# Designing an antibody Fv against phosphocarrier protein HPr

The target is phosphocarrier protein HPr from Bacillales: MKEQSVIVQLESGLHARPASEFVSAAQRFSSKISLQVGDKTVDGKSILGILSLAVAKGTQVVVQADGQDEEEAVRALTSILASAQ

The starting Fv, numbered sequentially along its heavy (H:) and light (L:) chains, is: VH: EVQLVESGGGLVQPGGSLRLSCAASGFTDDDFQMHWVRQAPGKGLEWVAYIDDDLGIKYYADSVKGRFTISADTSKNTAYLQMNSLRAEDTAVYYCARPEVSRRYITLDYWGQGTLVTVSS VL: DIQMTQSPSSLSASVGDRVTITCRASQSVNSLLAWYQQKPGKAPKLLIYSYSNLASGVPSRFSGSRSGTDFTLTISSLQPEDFATYYCQQSNSVPFTFGQGTKVEIK

Structure prediction before any mutation:
């Protein structure tokens, strides 16, 4: 299992299109993907899960991946969250 | 062992500029993060800025946005705080601080000893 | 911005006393609250992270607790080396604000 903390730079956080883009990227990995905000953890491949976190720009989150591609998954997904879109 | 050493503090007039450095040692990974925290004389701690150079993340306190710029040169294990348009209220001891590498969430595990910036006519 | 309000601003206590310091967040910071100790002329030192976990080397007389957005630092039996200023800090979202500090003085 690999995990990394990241402070979200996405201008709209994880709402609507950015959330859909994150989920689509997560679904391309074979690893189990989780996103954690404080006390809450959701399935990173679930659009409903991701939207329920209501992540805003500037929020500290943890990306977790567990599987054969876990390192690439964490790197790719944290890069999406660190994007200044 | 992790060590942080700030430098570059001094006396400067209002409207002037100063660049602080934070030399880090004991880091062996490619994950470079640093915070700047300041403390005005007799006052509390104020978080100022943050960089994660590997992810391209920078954040600033509102009190310094547009005037201060955080940067890093990871080849030198050094973070910088460029301070422009300085005001009297920027007078403080400036600390650099960073998390322990293994820490899941950001905490300020390591601190330098601080460098004094005095902004006075 | 999330404001962190500490109380009291200062207190006087004797060696052996139980001391409590409170930090209230203006909105949810989840579990992402740290406590720092600072002695005069020194940099702050991390005491507690994630509101209740002791940092390495911190004596067990220090403890942290949470009720909603209210966080408490407790020193169960105050020692001479514990006279210092204590700060809370949230790291849920930028800016990572500190409380204004609580000075603990010897009576």
């Amino acid at each position: 299992m690999k995990e990394q903390s990241v402070i979200v730079q996405l201008e709209s956080g994880l709402h609507a299109r950015p959330a859909s883009e994150f989920v689509s990227a997560a679904q391309r990995f074979s690893s189990k993907i989780s996103l954690q905000v404080g006390d809450k953890t959701v399935d990173g491949k679930s659009i409903l899960g991701i939207l329920s976190l209501a992540v805003a720009k500037g929020t500290q989150v943890v990306v977790q991946a567990d599987g054969q591609d876990e390192e690439e998954a964490v790197r790719a997904l944290t890069s999406i969250l660190a994007s200044a879109q | 062992e992790v060590q942080l050493v700030e430098s570059g503090g001094g006396l400067v007039q209002p409207g002037g500029s100063l660049r602080l450095s934070c030399a880090a040692s004991g880091f062996t990974d490619d994950d470079f993060q640093m915070h700047w925290v300041r403390q005005a004389p007799g006052k509390g701690l104020e978080w100022v800025a943050y960089i994660d150079d590997d992810l391209g993340i920078k954040y600033y306190a509102d009190s310094v946005k547009g005037r201060f710029t955080i940067s890093a040169d990871t080849s030198k294990n050094t973070a910088y705080l460029q301070m422009n348009s300085l005001r009297a209220e920027d007078t403080a001891v400036y600390y650099c601080a960073r998390p322990e590498v293994s820490r899941r969430y950001i905490t300020l595990d390591y601190w330098g000893q601080g460098t004094l910036v005095t902004v006075s006519s | 911005d999330i404001q962190m309000t500490q109380s009291p601003s200062s207190l006087s206590a004797s060696v052996g006393d139980r001391v409590t310091i409170t930090c209230r967040a203006s909105q949810s910071v989840n579990s992402l609250l740290a406590w720092y100790q600072q002695k005069p002329g020194k940099a702050p030192k991390l005491l507690i992270y994630s509101y209740s976990n002791l940092a390495s080397g911190v004596p067990s007389r220090f403890s942290g607790s949470r009720s909603g957005t209210d966080f408490t630092l407790t020193i169960s039996s105050l020692q001479p080396e514990d006279f210092a200023t204590y700060y809370c800090q949230q790291s849920n979202s930028v800016p990572f604000t500190f409380g204004q500090g609580t000075k603990v003085e010897i009576k």

All structures here are computer models, and the binding outcomes are predicted from them rather than measured.

## The heavy-chain loops CDR-H3 and CDR-H2

What verdict would you give H:R104W + L:L32M for binding the target?

Result: Very unfavourable; predicted binding drops sharply, and the starting Fv remains the working design. H:Arg104 forms a salt bridge with target Glu3 and a hydrogen bond with target Gln36, while L:Leu32 only grazes target Gln60. Tryptophan cannot supply that positive charge, a plausible cost, but the new complex is too uncertain to show which substitution matters.

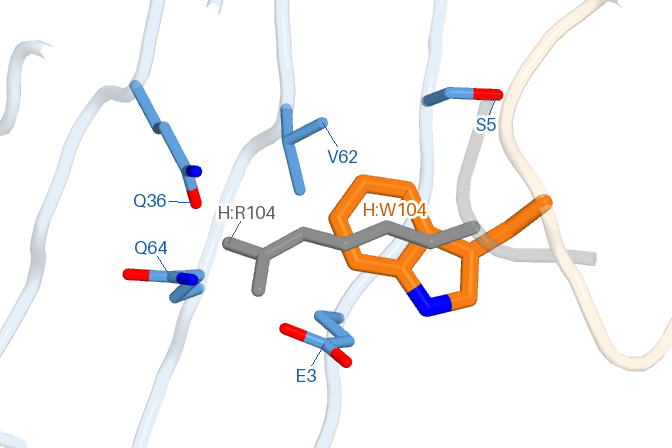
H:R104W near target Glu3, Gln36 and Val62, with the old side chain gray, the new one orange and target residues blue. Each close-up shows one of several predicted models, with close polar atoms joined by dashes; the text counts only contacts that most of the models share.

Does H:Y105G + H:I106R + L:L32P reduce the binder's affinity for the target?

Result: Yes, predicted affinity falls steeply. In the working design, H:Tyr105 hydrogen-bonds to the target's Gly38 backbone and lies against Gln60 and Val62, while H:Ile106 rests on Ile7 and Gln60. Glycine removes the ring, arginine brings charge to a nonpolar contact, and proline constrains CDR-L1. Any could hurt, and no reliable binding arrangement emerges.

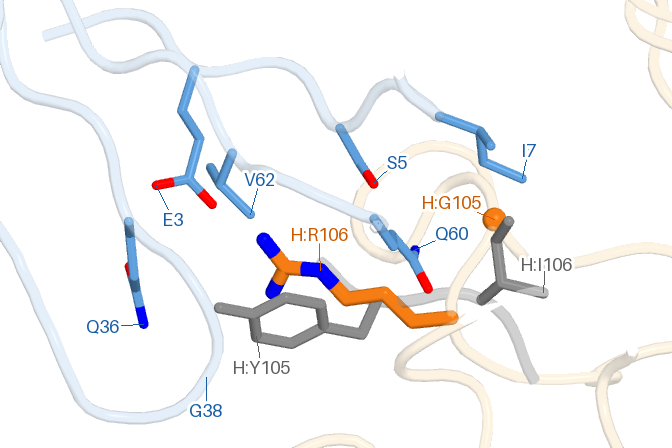
H:I106R and H:Y105G beside target Ile7, Gly38, Gln60 and Val62.

Would you expect H:L55N + H:I106T + L:S93K to help this binder engage the target?

Result: No, it should hinder engagement. H:Asn55 keeps leucine's contact with target Ala82 but loses Val6, and H:Thr106 keeps Gln60 but loses Ile7. L:Lys93 settles against target Gly58, while H:Tyr59 loses contacts with Lys57 and Gly58. Trading hydrophobic side chains for polar ones may weaken the packing, though no substitution is isolated.

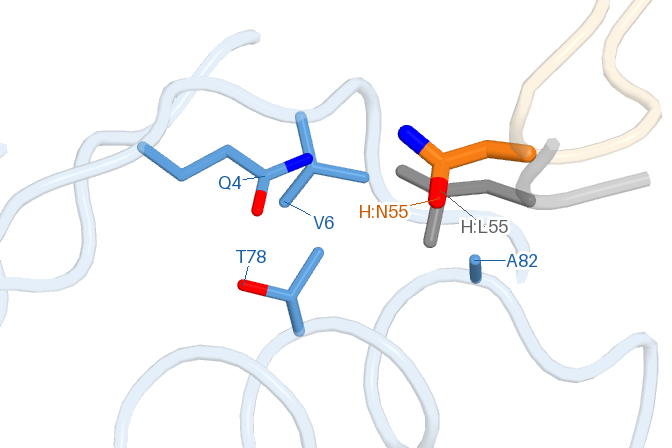
H:L55N near target Val6, Thr78 and Ala82.

What is your verdict on H:Y50I for binding the target?

Result: Strongly unfavourable; predicted binding goes far down. H:Tyr50 lies against target Ile7, and with isoleucine the model cannot place the binder dependably. Hydrophobicity alone seems insufficient: the reach or flat face of the ring probably matters.

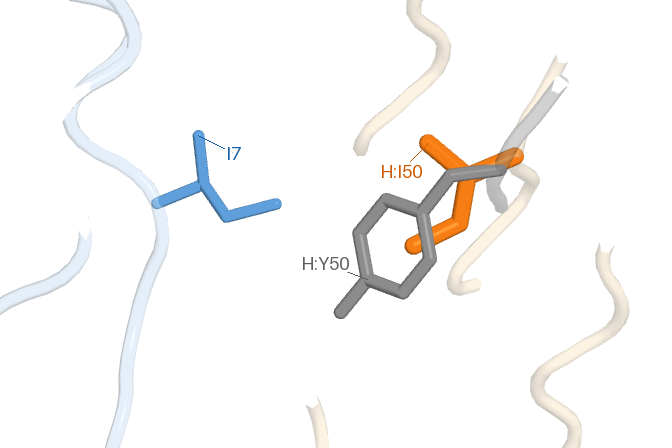
H:Y50I next to target Ile7.

## CDR-L1 and the target loop at Gly38

Does H:V101T + L:S31N reduce affinity for the target?

Result: No, it raises predicted affinity, and this becomes the working design. L:Ser31 hydrogen-bonds to target Asp39, whereas the longer asparagine fits against both Gly38 and Asp39. Position H:101 has no lasting target contact with either side chain. A closer fit to the loop is a plausible explanation, but an indirect effect of threonine remains possible.

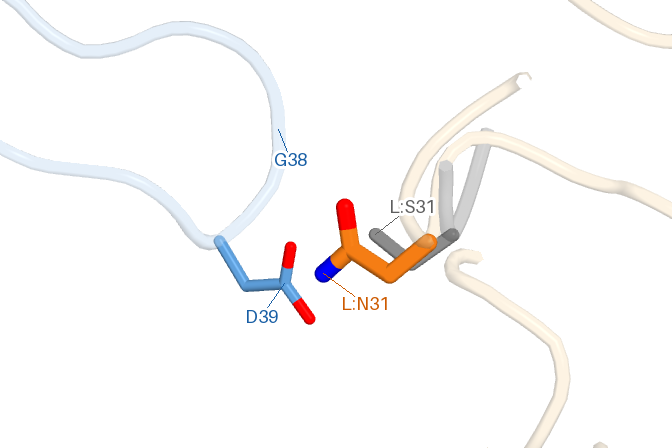
L:S31N beside target Gly38 and Asp39.

Would you expect H:I57F + L:N30L to improve engagement?

Result: No, it should hinder it badly. L:Leu30 extends asparagine's contact with target Gly38 to Val37 and Lys40. However, H:Phe57 loses isoleucine's contact with target Gln9, H:Leu55 leaves Ala82, and the hydrogen bonds from H:Gly56 to Gln9 and H:Tyr59 to the Val8 backbone disappear. The gains at CDR-L1 apparently do not offset a loosened CDR-H2.

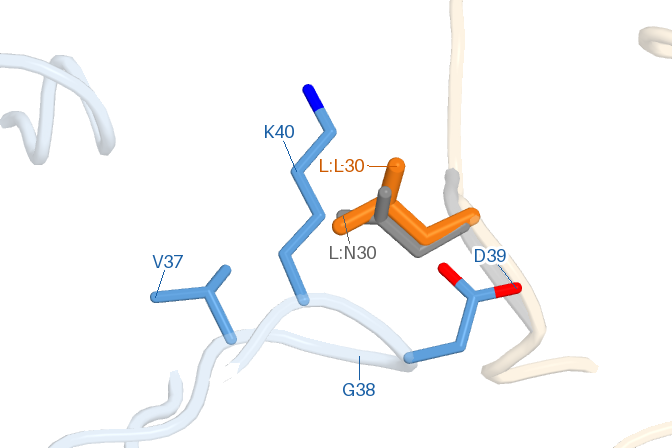
L:N30L alongside target Val37, Gly38, Asp39 and Lys40.

How would you judge L:N30R for binding the target?

Result: Very unfavourable; computed binding falls a long way. Arginine keeps the contact with target Gly38, adds Val37 and hydrogen-bonds to the Leu53 backbone. Across the interface, though, H:Gly56 loses target Gln9, and H:Tyr59 loses its Lys57 contact and Gly58 hydrogen bond. A larger residue here may shift the whole binder, so local gains can mislead.

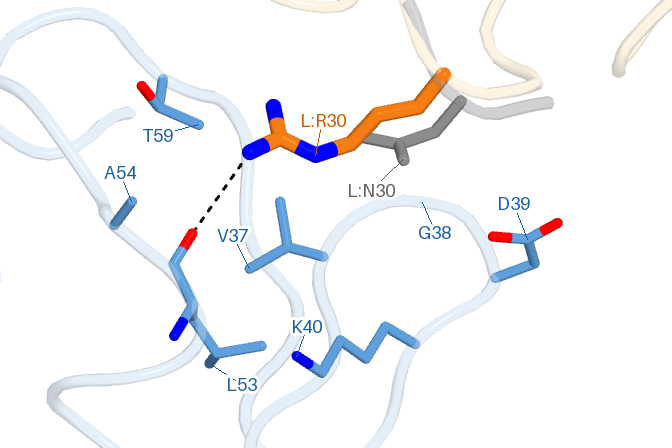
L:N30R near target Val37, Gly38 and Leu53.

## The target segment from Lys57 to Val62

Does H:Y59R + H:R104S + L:N92Y lower affinity for the target?

Result: Yes, predicted affinity is much lower. H:Tyr59 touches target Ile7, Gln9, Lys57 and Gly58 and hydrogen-bonds to the Val8 and Gly58 backbones; arginine offers only a hydrogen bond to Gln9. H:Ser104 gives up the Glu3 salt bridge, and L:Arg66 loses its own with target Asp39. L:Tyr92 adds contact with target Val37 and Thr59, apparently too little compensation.

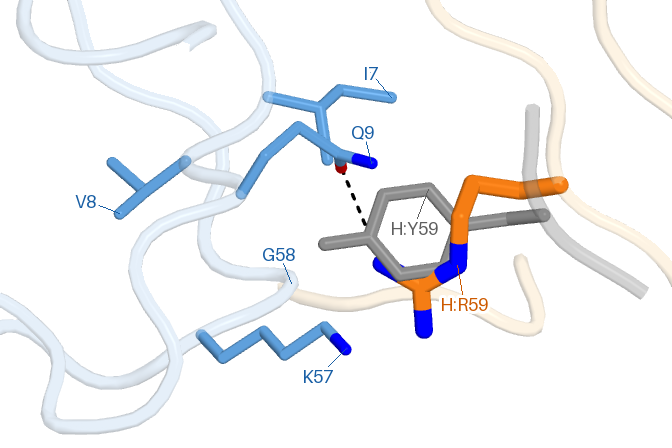
H:Y59R among target Ile7, Val8, Gln9, Lys57 and Gly58.

Would you expect L:N92L to help the binder engage the target?

Result: Yes, it should help, and it joins the working design. The hydrogen bond between position L:92 and target Gln60 runs from backbone to backbone, so it survives the substitution. Nearby, L:Asn30 trades its contact with target Gly38 for one with Lys40 and a hydrogen bond to the Val37 backbone. Leucine may act indirectly, by reseating CDR-L1.

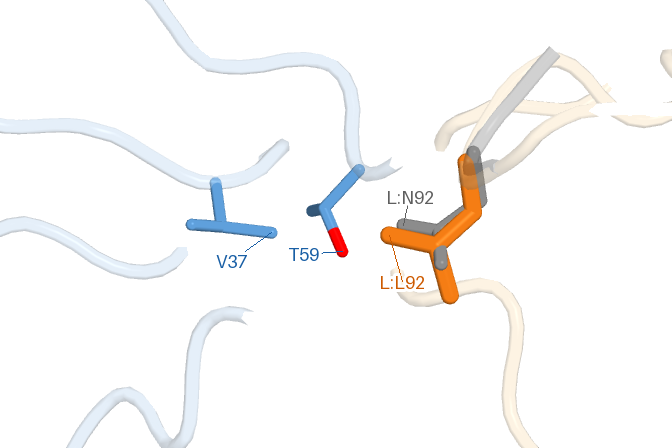
L:N92L near target Val37 and Thr59.

## CDR-H3 and the surrounding loops

What verdict would you give H:S102R for binding the target?

Result: Neutral; predicted binding is essentially flat, and the substitution is set aside. Serine makes no persistent target contact, while H:Arg102 leans on target Gln4 and uses its backbone to hydrogen-bond with Ser5. These added contacts bring no clear benefit here.

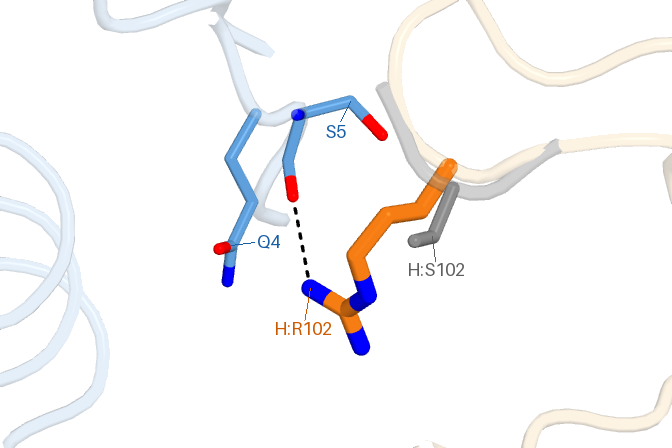
H:S102R beside target Gln4 and Ser5.

Does H:Y59E + H:Y105P + L:L32A reduce affinity for the target?

Result: Yes, the predicted loss is large. H:Glu59, like arginine before it, replaces tyrosine's broad contacts with a hydrogen bond to target Gln9. H:Pro105 merely brushes target Gln60, losing tyrosine's hold on Gln36, Gly38 and Val62, and L:Ala32 no longer reaches Gly38. Lost packing in several loops is the likely cause.

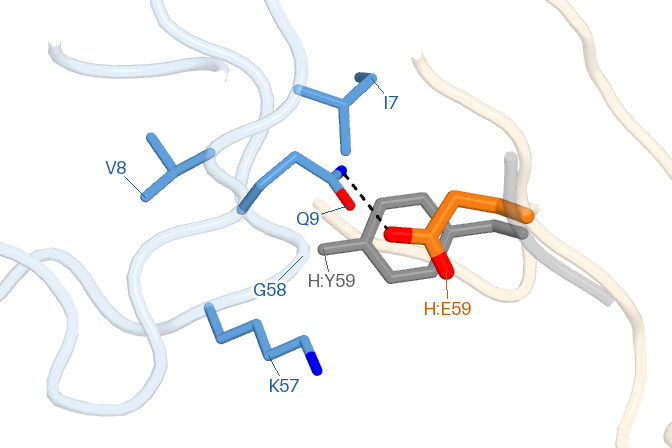
H:Y59E near target Ile7, Val8, Gln9, Lys57 and Gly58.

Would you expect H:P99Q to help engagement?

Result: No, modelled engagement seems unaffected, so the working design keeps proline. Neither residue makes sustained contact with the target, and the base of CDR-H3 apparently tolerates the more flexible glutamine.

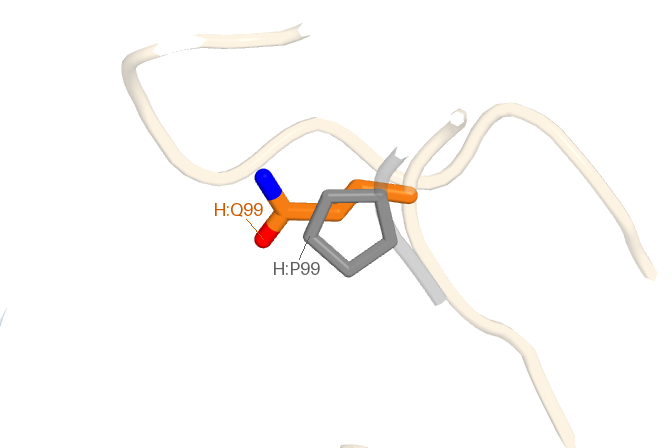
H:P99Q, with no target residue close enough to be drawn.

What is your verdict on H:D31I + L:L32E?

Result: Strongly unfavourable; predicted binding goes far down. H:Ile31 loses aspartate's faint touch on target Gln4. L:Glu32 still meets target Gly38, but L:Asn30 loses Lys40. Placing a carboxylate near the acidic target Asp39 may be costly, although these small contact changes do not explain so large a drop.

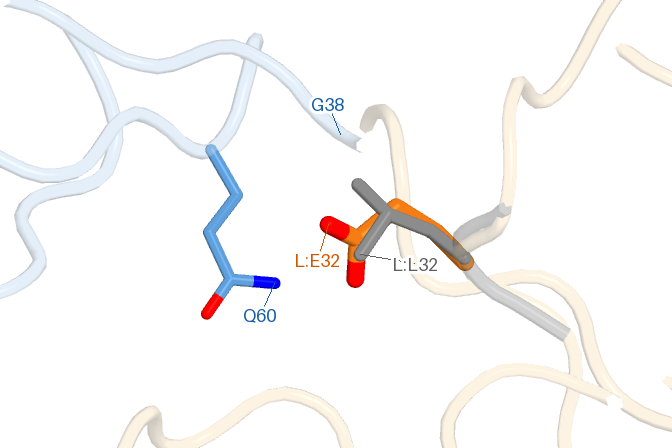
L:L32E near target Gly38 and Gln60.

## The target's first strand and C-terminal helix

Does H:D31E + H:L55W reduce affinity for the target?

Result: No, it leaves predicted affinity about as it is, and the pair is not retained. H:Trp55 gives up leucine's contact with target Val6 but spreads over Gln4 and helix residues Arg75, Thr78, Ser79 and Ala82. H:Glu31 stays clear of the target. There seems to be room for a large ring beside the helix, without evident reward.

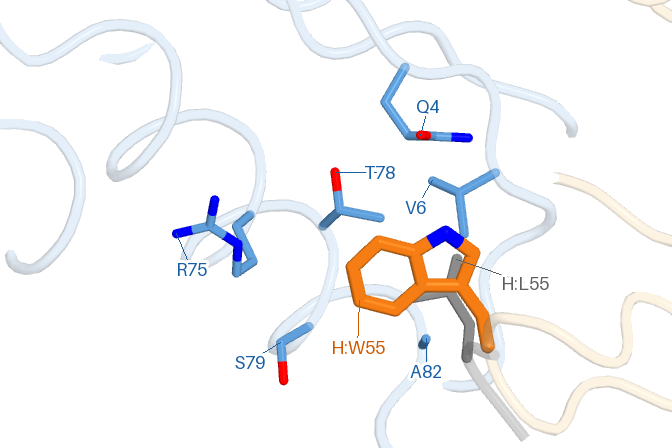
H:L55W against target Gln4, Arg75, Thr78, Ser79 and Ala82.

Would you expect H:R104K to help the binder engage the target?

Result: No, predicted engagement is about the same, and arginine stays. Lysine preserves the salt bridge with target Glu3, touches Val62 and hydrogen-bonds to Gln36. This suggests that either long, positive side chain can serve.

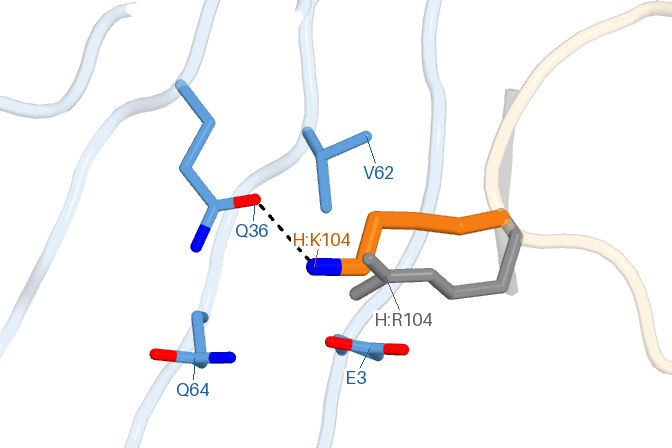
H:R104K near target Glu3, Gln36 and Val62.

How would you judge H:S102R + H:T107G + L:S93K for binding?

Result: Favourable; predicted binding goes up, and the working design takes all three. H:Arg102 again meets target Gln4 and Ser5, and now H:Arg103 pairs its backbone with that of Gln4. H:Ile106 releases target Ile7 and Gln60, while L:Phe96 gains Gln60. H:Gly107 is out of contact, and L:Lys93 only skims the target. Since H:S102R was neutral alone, its partners probably matter, perhaps because glycine lets CDR-H3 settle along the strand.

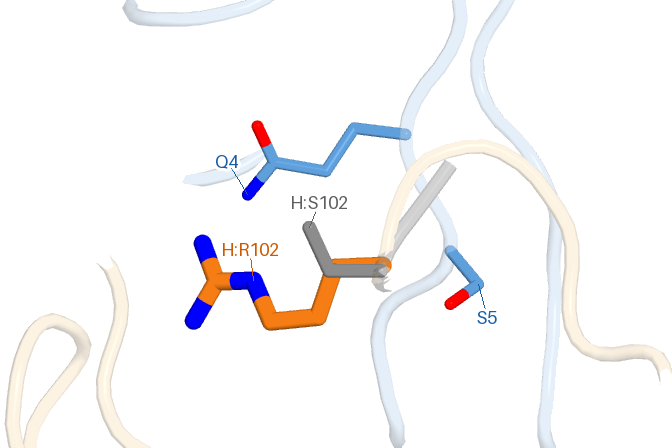
H:S102R alongside target Gln4 and Ser5.

Does H:R102Y + H:Y105S + L:S91P reduce affinity for the target?

Result: Yes, it greatly reduces predicted affinity. H:Tyr102 loses arginine's contacts with target Gln4 and Ser5, and the backbone bond from H:Arg103 to Gln4 goes too. H:Ser105 and L:Pro91 both still reach target Gln60, but L:Phe96 does not. Disrupted pairing with the strand may contribute, though the substitutions cannot be separated.

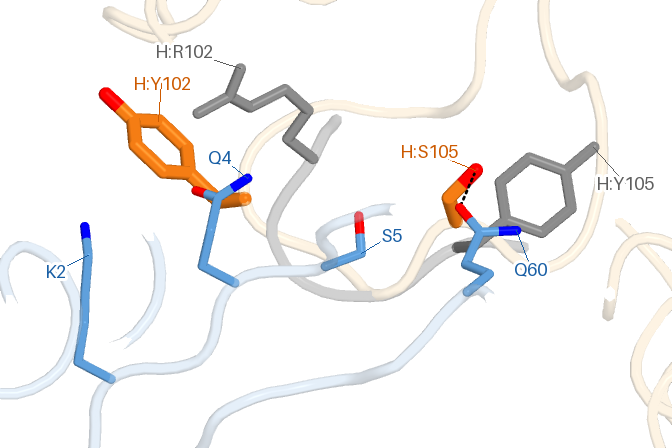
H:Y105S and H:R102Y with target Lys2, Gln4, Ser5 and Gln60.

Would you expect H:L55F + L:L92F to help engagement?

Result: No, it should hinder it severely. H:Phe55 leaves target Val6 for Gln4, Thr78 and Ser79, keeping Ala82. L:Phe92 adds target Val37 and Thr59, but L:Asn30 loses Lys40, L:Asn31 its hydrogen bond to the Asp39 backbone, and L:Phe96 its contact with Gln60. Because tryptophan was tolerated at H:55, suspicion falls more on the ring at L:92, without proof.

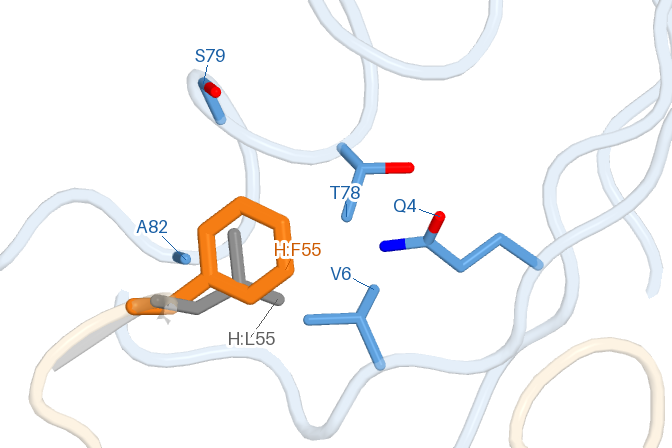
H:L55F near target Gln4, Val6, Thr78, Ser79 and Ala82.

## The interface as a whole

The best design carries H:V101T + H:S102R + H:T107G + L:S31N + L:N92L + L:S93K. Its interface is modelled with confidence, and it is predicted to bind much better than the starting Fv.

Its sequence is: VH: EVQLVESGGGLVQPGGSLRLSCAASGFTDDDFQMHWVRQAPGKGLEWVAYIDDDLGIKYYADSVKGRFTISADTSKNTAYLQMNSLRAEDTAVYYCARPETRRRYIGLDYWGQGTLVTVSS VL: DIQMTQSPSSLSASVGDRVTITCRASQSVNNLLAWYQQKPGKAPKLLIYSYSNLASGVPSRFSGSRSGTDFTLTISSLQPEDFATYYCQQSLKVPFTFGQGTKVEIK

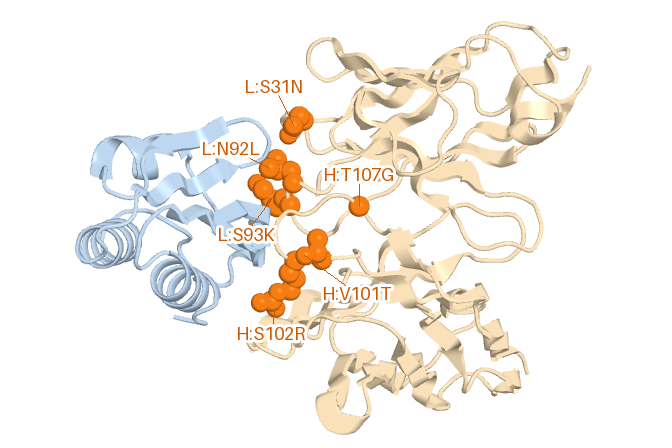
The whole final complex, with the target pale blue, the binder pale orange and side chains that differ from the start as orange spheres.

The predictions favor a nonpolar cover over target Ile7, supplied by H:Tyr50, H:Tyr59, L:Val94 and L:Phe96. The evidence for tyrosine is clearest at H:50, where isoleucine alone is very damaging; charged replacements at H:59 fare badly in combinations. H:Leu55 and H:Ile57 provide hydrophobic contact with target Ala82.

They also favor hydrogen bonds to the target's exposed backbone: H:Arg102 and H:Arg103 along Gln4 and Ser5, L:Val94 and H:Tyr59 at Gly58, and L:Leu92 at Gln60. Target Glu3 suits arginine or lysine at H:104, and target Asp39 pairs with L:Arg66. The loop around target Gly38 suits compact, polar asparagines at L:30 and L:31, with leucines at L:32 and L:92.

The models argue against arginine at L:30 and, less directly, against rings at L:92, a negative charge at L:32 or removing the ring at H:105. Extra contacts are no guarantee of improvement, especially when they come at the expense of CDR-H2's hold on target Gln9 and Gly58.